How does a binder grip a sheet of strands where aromatic and aliphatic side chains lie beside charged ones? It must cover the greasy surface while leaving polar groups either a partner or access to water. That is the problem posed by this target, a YwqK family antitoxin from a toxin-antitoxin system of Flavobacteriia.

Target sequence: MYNYNSIHKALAVGIVLAWVMFHFFTREKNDLKYNNGKPIRTGEVVENLNEGQWVWYHPNGAKNIVGNYHKGKREGVWTIYDSLGQIKMKSNYQNNLLNGEQVYFDQNGKVARTLLYKNDQVVGSH

Starting binder, a 124-residue nanobody: QVKLEESGGGSVQTGGSLRLTCAASGRTFSINSMGWFRQAPGKEREFVSGIELIDGRTGYADSVKGRFTISRDNAKNTVDLQMNSLKPEDTAIYYCAASKMLLGPFLEVTIDYWGQGTQVTVSS

The predicted pose of the binder on its target:
């Protein structure tokens, strides 16, 4: 005896399970390495969008850029370093827009300039 | 917001020179670096050269060091790429790029604005 409704329910459950497993396994690292084996970048991708902390490196292994994404958009503080580990710039992002302070540092690690942004528009400086 | 317009592309023979210009317009105050990427047929787009607009620090891909020179003109709001000693492997579409970030990683994921591209063809 052939149960037509049981076959369709089994197919529907199989499609749902495959869909759930696809989305579970779409969390992946987007890592890359230089020829010397040191990382170029590390970070996660969720549903084809950058997510969480991402780090880029200089060829000598020192951090170059560190920042966070949320659903592919820059969020929070993004920091750029020179190859000696000194901070060159910090920028504040909200929803991929500059929002808050953007701070430039000189070669001695002192603040050289600060810009204040509101949604990509400069609203102050010092 | 920011519009980037390239000019200066074209065809030259091996050993020749071209000068590319990128003009930025719109809300350019938030732009901290500008530069050039290129894409040859069948290859990924790659960094060529860049310049930090505030302090003038430059960067070059190894394949173009010594042959290409990037410069800026803050009065004209332009960035130029002087390309000398051109080789057939320099054939590509060249894209102007601009970022709200300093010239750090040579990755296109940090680029906020792109030009439309200009063809450079170097024949044997």
């Amino acid at each position: 005896m052939y149960n037509y409704n049981s076959i369709h329910k089994a197919l529907a459950v199989g499609i749902v399970l495959a869909w759930v497993m696809f989305h579970f396994f779409t969390r992946e690292k987007n890592d890359l390495k230089y020829n010397n084996g040191k990382p170029i970048r590390t970070g996660e991708v969720v549903e084809n969008l950058n997510e969480g902390q991402w780090v880029w490196y200089h060829p000598n292994g020192a951090k170059n850029i560190v920042g966070n994404y949320h659903k592919g958009k820059r969020e929070g503080v993004w920091t750029i370093y020179d190859s000696l580990g000194q901070i060159k710039m910090k920028s504040n992002y909200q929803n991929n827009l500059l929002n808050g302070e953007q701070v430039y540092f000189d070669q001695n690690g002192k603040v050289a300039r600060t810009l204040l942004y509101k949604n990509d528009q400069v609203v102050g400086s010092h | 917001q920011v519009k980037l317009e390239e000019s200066g592309g074209g065809s030259v023979q091996t050993g020749g020179s071209l000068r590319l210009t990128c003009a930025a317009s719109g809300r350019t105050f938030s732009i901290n670096s500008m530069g050039w990427f290129r894409q040859a047929p069948g290859k990924e787009r790659e960094f060529v050269s860049g310049i930090e607009l505030i302090d003038g620090r430059t960067g070059y891909a190894d394949s173009v060091k010594g042959r290409f020179t990037i410069s800026r003109d803050n009065a004209k709001n332009t960035v130029d790429l002087q390309m000398n000693s051109l080789k057939p492997e320099d054939t590509a579409i060249y894209y102007c790029a601009a970022s709200k970030m300093l010239l750090g990683p040579f990755l296109e994921v940090t680029i906020d604005y792109w030009g439309q591209g200009t063809q450079v063809t170097v024949s044997s």

Every structure and binding verdict here comes from computation, not experiment. Numbering is sequential along each chain, with no antibody scheme. Target residues are labelled as such; all others are the binder's.

Problem: In CDR3, P105 rests on target W56 and I65, and L107 on target W56. Is P105H/L107I predicted to bind better than the starting design?

Solution: No, it should be a poorer binder. Its position on the target is uncertain, so contacts cannot tell us which substitution is responsible.

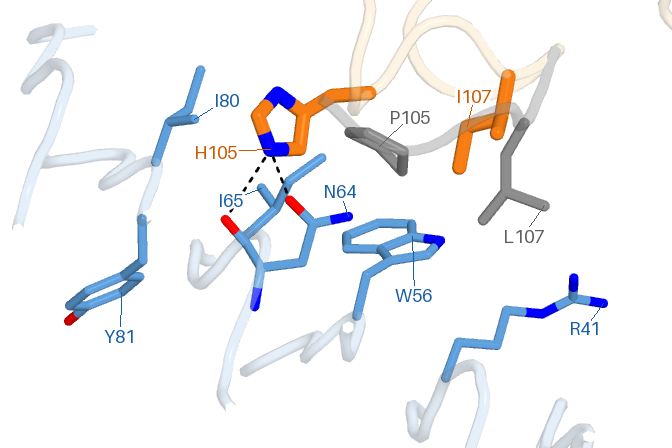
P105H/L107I, with old side chains gray, new ones orange, and target residues, including W56 and I65, blue. Only one of the repeated predictions is pictured each time, with dashes for its possible hydrogen bonds; some don't hold up in repeat predictions, and the text doesn't count them.

Problem: V109, also in CDR3, lies against target W56. Might V109P be expected to bind more poorly?

Solution: No; predicted binding is similar. Proline still meets target W56, suggesting that one small nonpolar residue stands in for another. The starting design stays.

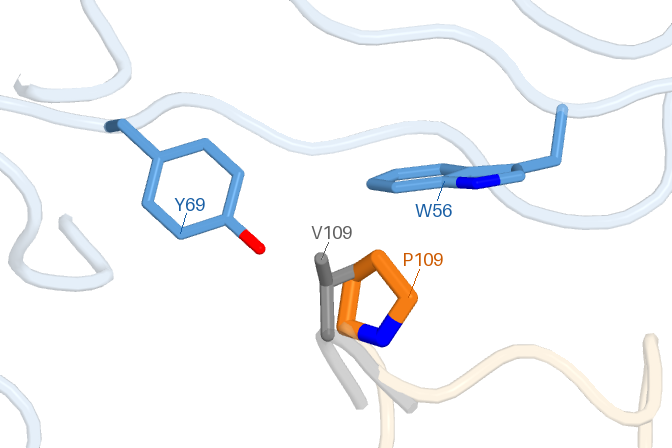
V109P beside target W56 and Y69.

Problem: R57 in CDR2 sits near the like charge of target K88, and G104 in CDR3 grazes target N64. What is the call on R57Y/G104I: keep, cut, or indifferent?

Solution: Cut; predicted binding worsens. No reliable pose emerges to explain why, though losing glycine's flexibility might outweigh any relief of repulsion.

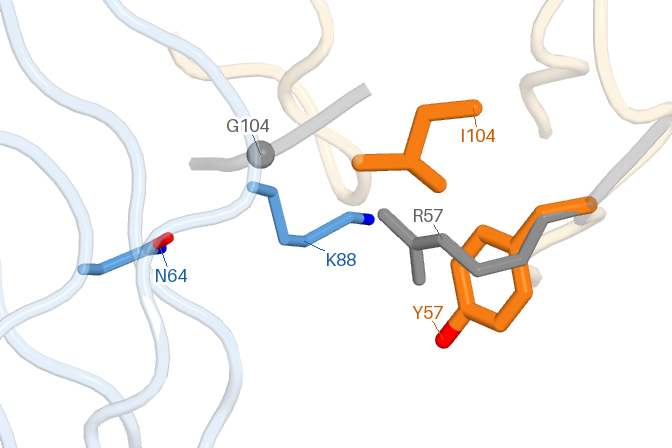
R57Y/G104I laid onto the earlier pose, near target N64 and K88.

Problem: I54 in CDR2 leans on target Y104. Is I54K expected to bind worse than the best design so far?

Solution: Yes, it is predicted to be worse. Its placement is unclear, but charged lysine plausibly makes a poor replacement for a compact hydrophobic contact.

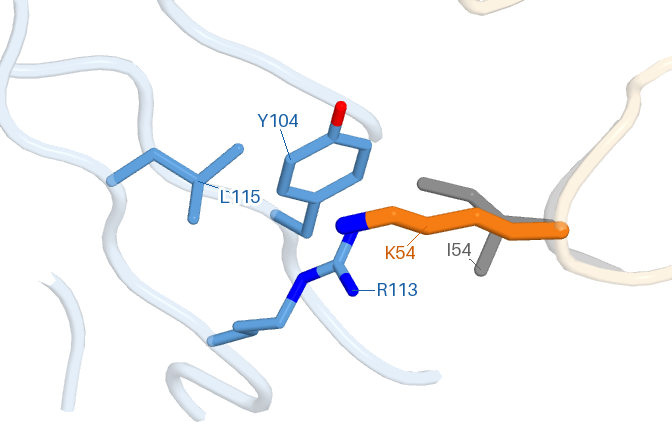
I54K laid onto the earlier pose, near target Y104, R113 and L115.

Problem: E52 in CDR2 forms a salt bridge with target K88, while G104 brushes target N64. What is the likely effect of E52M/G104F?

Solution: A predicted loss in binding, with no dependable structure. Removing the charge, crowding the glycine position, or both could be responsible.

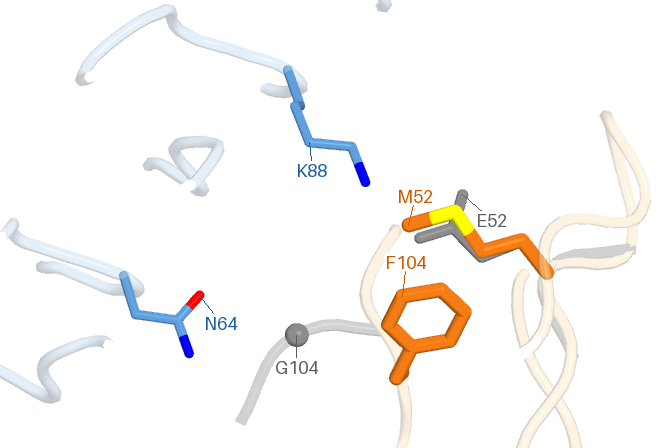
E52M/G104F laid onto the earlier pose, near target N64 and K88.

Problem: M101 in CDR3 nestles among target I65, W78 and I80. Does M101I make a better binder?

Solution: No, a poorer one is predicted. The binder cannot be placed with confidence; perhaps branched isoleucine fails to follow methionine's long, flexible path.

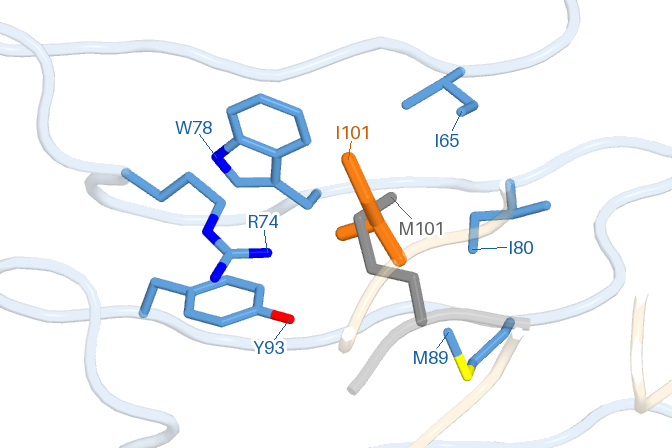
M101I among target I65, W78 and I80.

Problem: In CDR3, L103 has no lasting target contact, and T110 only skims target I65 and R74. Might L103T/T110N bind more poorly?

Solution: No; it is expected to bind better. N110 hydrogen-bonds to target Y69 and T103 grazes target N64 and I65, while P105 leaves target I65. The amide's new bond may explain the gain, but neither substitution is tested alone. Both are carried forward.

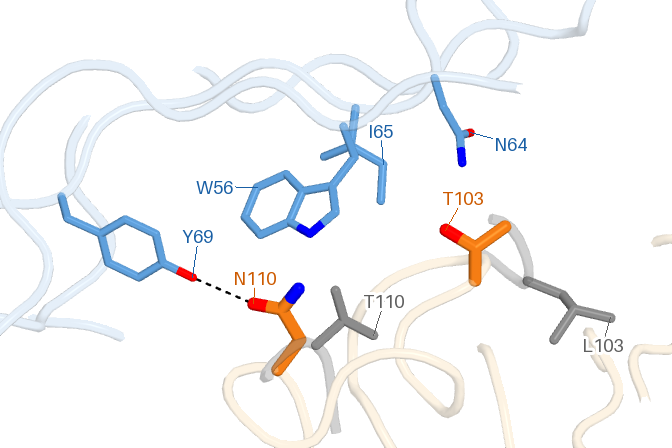
L103T/T110N with target N64, I65 and Y69.

Problem: P105 now lacks a steady partner, and L107 still rests on target W56. Keep, cut, or indifferent for P105Y/L107Y?

Solution: Keep both; predicted binding improves greatly. Y107 lies against target I40, W56 and I65, and hydrogen-bonds to target Y34 and the backbone of target Y57. Y105 merely brushes target Y34 and N64. Elsewhere, N32 gains packing with target Y104 and M101 with target I80, and the L102 backbone bonds to target K88. Tyrosine's ring and hydroxyl plausibly suit this mixed surface.

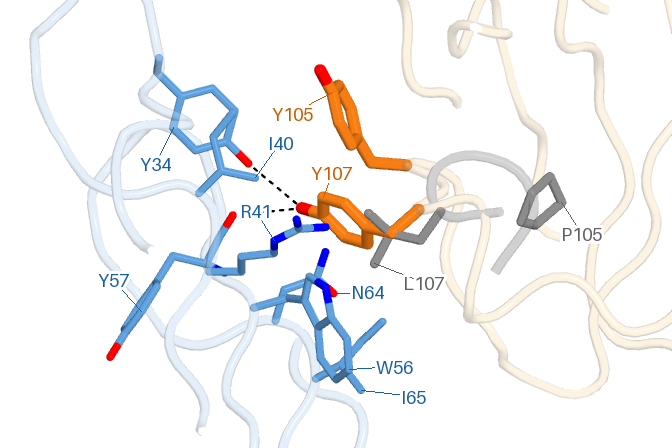
P105Y/L107Y with target Y34, I40, W56 and Y57.

Problem: Y107 now supplies both packing around target W56 and hydrogen bonds. Is Y107M worse than the best design so far?

Solution: Yes, modelled binding is far worse. Methionine retains contact with target I40 and W56, but the hydrogen bonds vanish, and S30, N32 and L102 also lose contacts. Hydrophobic bulk alone seems insufficient here.

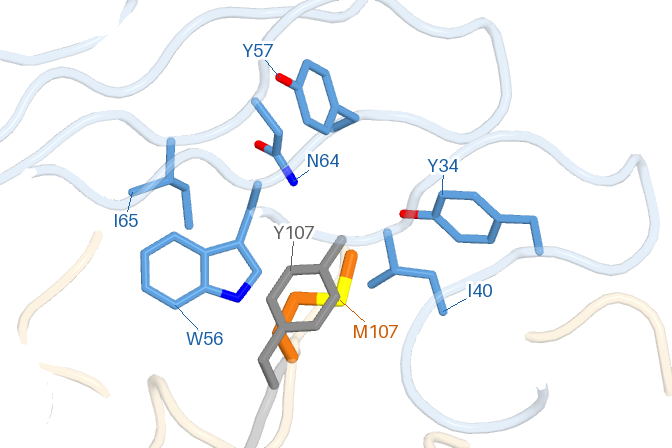
Y107M with target Y34, I40, W56 and Y57.

Problem: V109 still touches target W56, now within a remodelled CDR3. What is the likely effect of V109P here?

Solution: A predicted gain, and it is carried forward. Proline only skims target N50 and Y69, but Y107 switches a hydrogen bond from target Y34 to target N50. K100 gains packing with target D120, and L102 trades its bond to target K88 for packing. Proline may help by shaping the loop; its earlier neutral result suggests that the benefit depends on its neighbours.

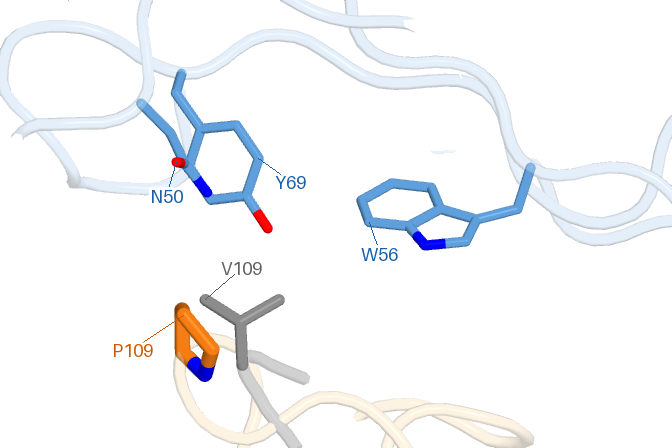
V109P with target N50, W56 and Y69.

Problem: N32 in CDR1 hydrogen-bonds to target Y104. Is N32S a better binder than the best design so far?

Solution: No, it is predicted to be far poorer. Serine makes only glancing contact with target Q102 and Y104, probably being too short to preserve the bond.

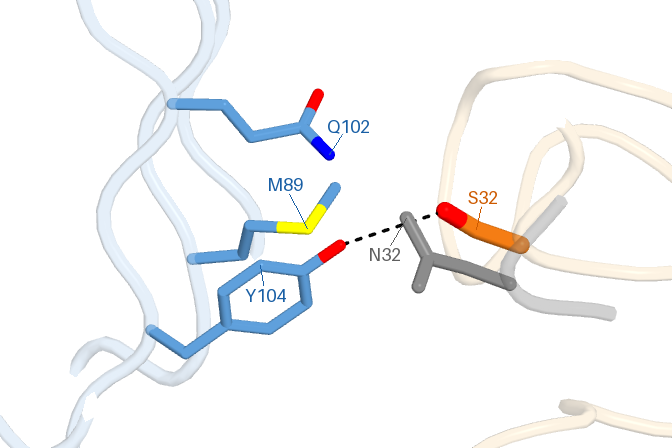
N32S beside target Q102 and Y104.

Problem: Y107 bonds to target N50 and lies against target W54 and W56, while N110 bonds to target Y69. Might Y107A/N110T bind more poorly?

Solution: Yes, much poorer binding is expected. Both new residues touch target W56, but neither keeps its hydrogen bond, and K100 loses contacts too. New bonds to target N64 and K88 apparently cannot compensate. Each substitution's share of the loss is unknown.

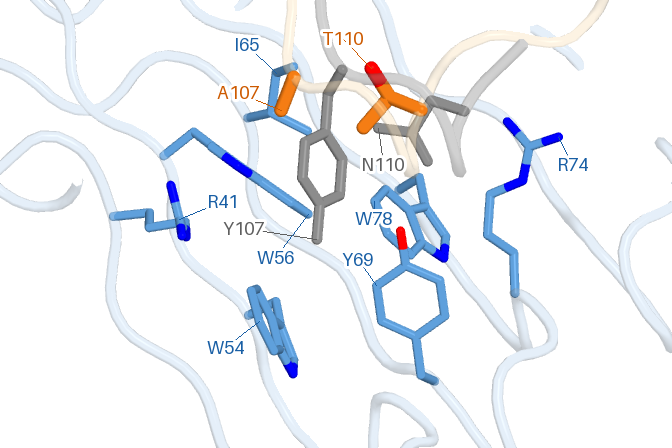
Y107A/N110T with target W54, W56 and Y69.

Problem: D55 in CDR2 forms a salt bridge with target K88, and M101 sits among target I65, R74, W78 and I80. Keep, cut, or indifferent for D55G/M101L?

Solution: Cut; computed binding worsens sharply. The binder adopts a different pose, with L101 on target L98 and Q102, and G55 without a steady partner. Losing either anchor could cause the move.

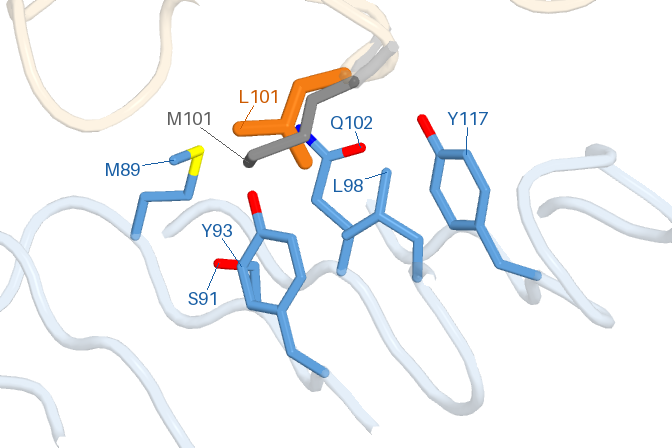
M101L near target L98 and Q102, with the old binder laid onto the new pose.

Problem: M101 occupies that same patch around target W78. Is M101L alone worse than the best design so far?

Solution: Yes, it is predicted to be far worse, even with D55 intact. No trustworthy pose results. Since isoleucine also fares poorly, the patch seems to favor methionine's unbranched shape over mere greasiness.

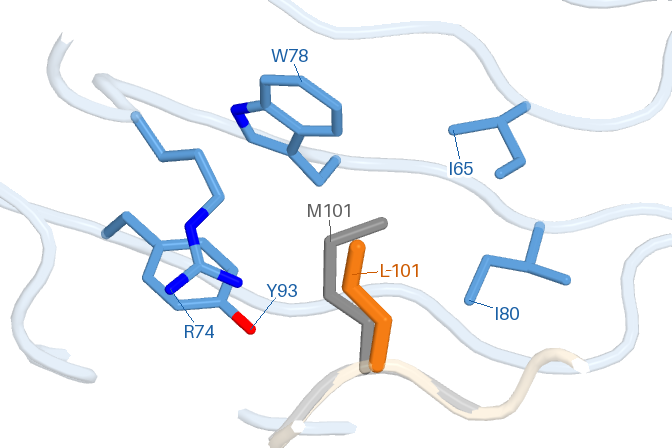
M101L laid onto the earlier pose, among target I65, R74, W78 and I80.

Problem: F106 in CDR3 covers target W56 and I65, sharing the latter with M101. What is the likely effect of M101L/F106L?

Solution: A large predicted loss. In an altered pose, L101 meets target M89 and Y104, and L106 finds no stable contact. M101L is so costly alone that the role of F106L remains unclear.

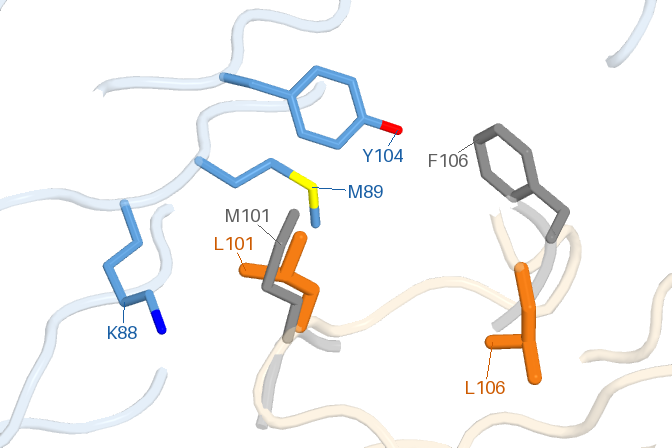
M101L/F106L near target M89 and Y104, with the old binder laid onto the new pose.

Problem: E52 now only brushes target K88, while M101 fills its patch around target W78. Does E52D/M101L make a better binder?

Solution: No, a far poorer one is predicted, with no settled placement. The shorter acid does not appear to rescue leucine at 101, and its own effect is unknown.

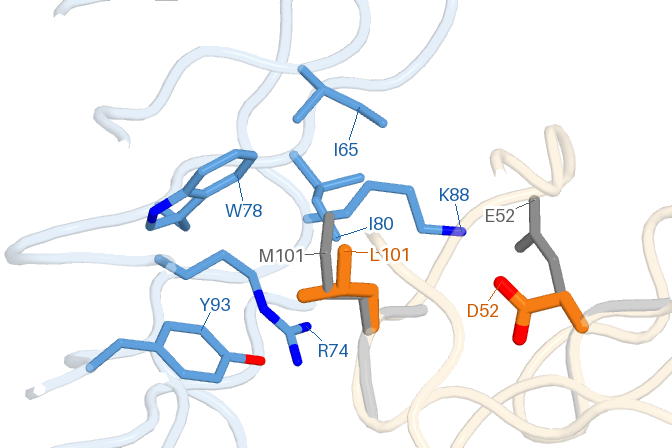
E52D/M101L laid onto the earlier pose, near target W78, I80 and K88.

Problem: L102 in CDR3 lies against target K88 and M89. Might L102F bind more poorly?

Solution: Yes, much poorer binding is expected. Phenylalanine keeps contact with target M89 but loses target K88, suggesting that a broad, rigid ring fits less well than leucine.

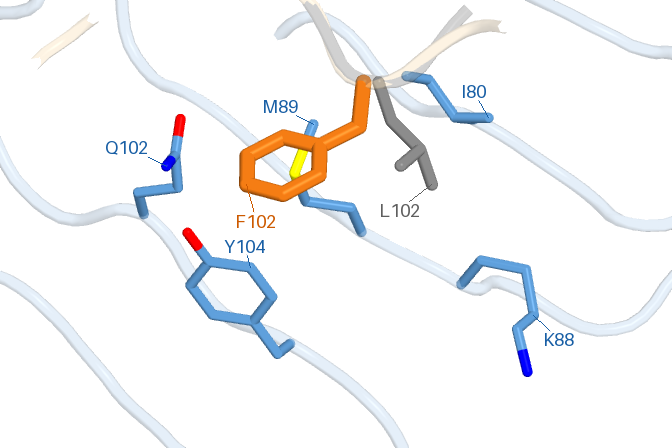
L102F with target I80, K88 and M89.

The best design overall carries L103T/P105Y/L107Y/V109P/T110N. It is predicted to bind far better than the start, and its modelled interface is confident.

Final sequence: QVKLEESGGGSVQTGGSLRLTCAASGRTFSINSMGWFRQAPGKEREFVSGIELIDGRTGYADSVKGRFTISRDNAKNTVDLQMNSLKPEDTAIYYCAASKMLTGYFYEPNIDYWGQGTQVTVSS

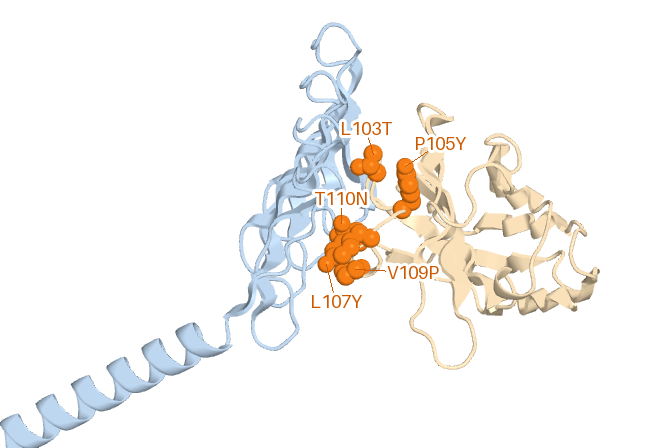
The whole final complex, with the target pale blue, the binder pale orange, and side chains that differ from the start as orange spheres.

What does this target want? The predictions favor an interface carried largely by CDR3: flexible methionine at 101 against target I65, R74, W78 and I80, leucine at 102 against target K88 and M89, and tyrosine at 107 to combine packing with hydrogen bonding. Proline at 109 helps within the remodelled loop. N110 offers an amide to target Y69, although it, T103 and Y105 are supported only by paired substitutions.

Outside CDR3, the predictions favor asparagine at 32 and hydrophobic isoleucine at 54, both meeting target Y104. The final model also pairs D55, K100 and D112 with target K88, D120 and R74 respectively, and rests F29 on target L115 and V122, though none of these is tested alone. The predictions argue against branching at 101, phenylalanine at 102, losing tyrosine at 107, shortening 32 and placing lysine at 54. More tentatively, they disfavor bulk in place of the binder's G104.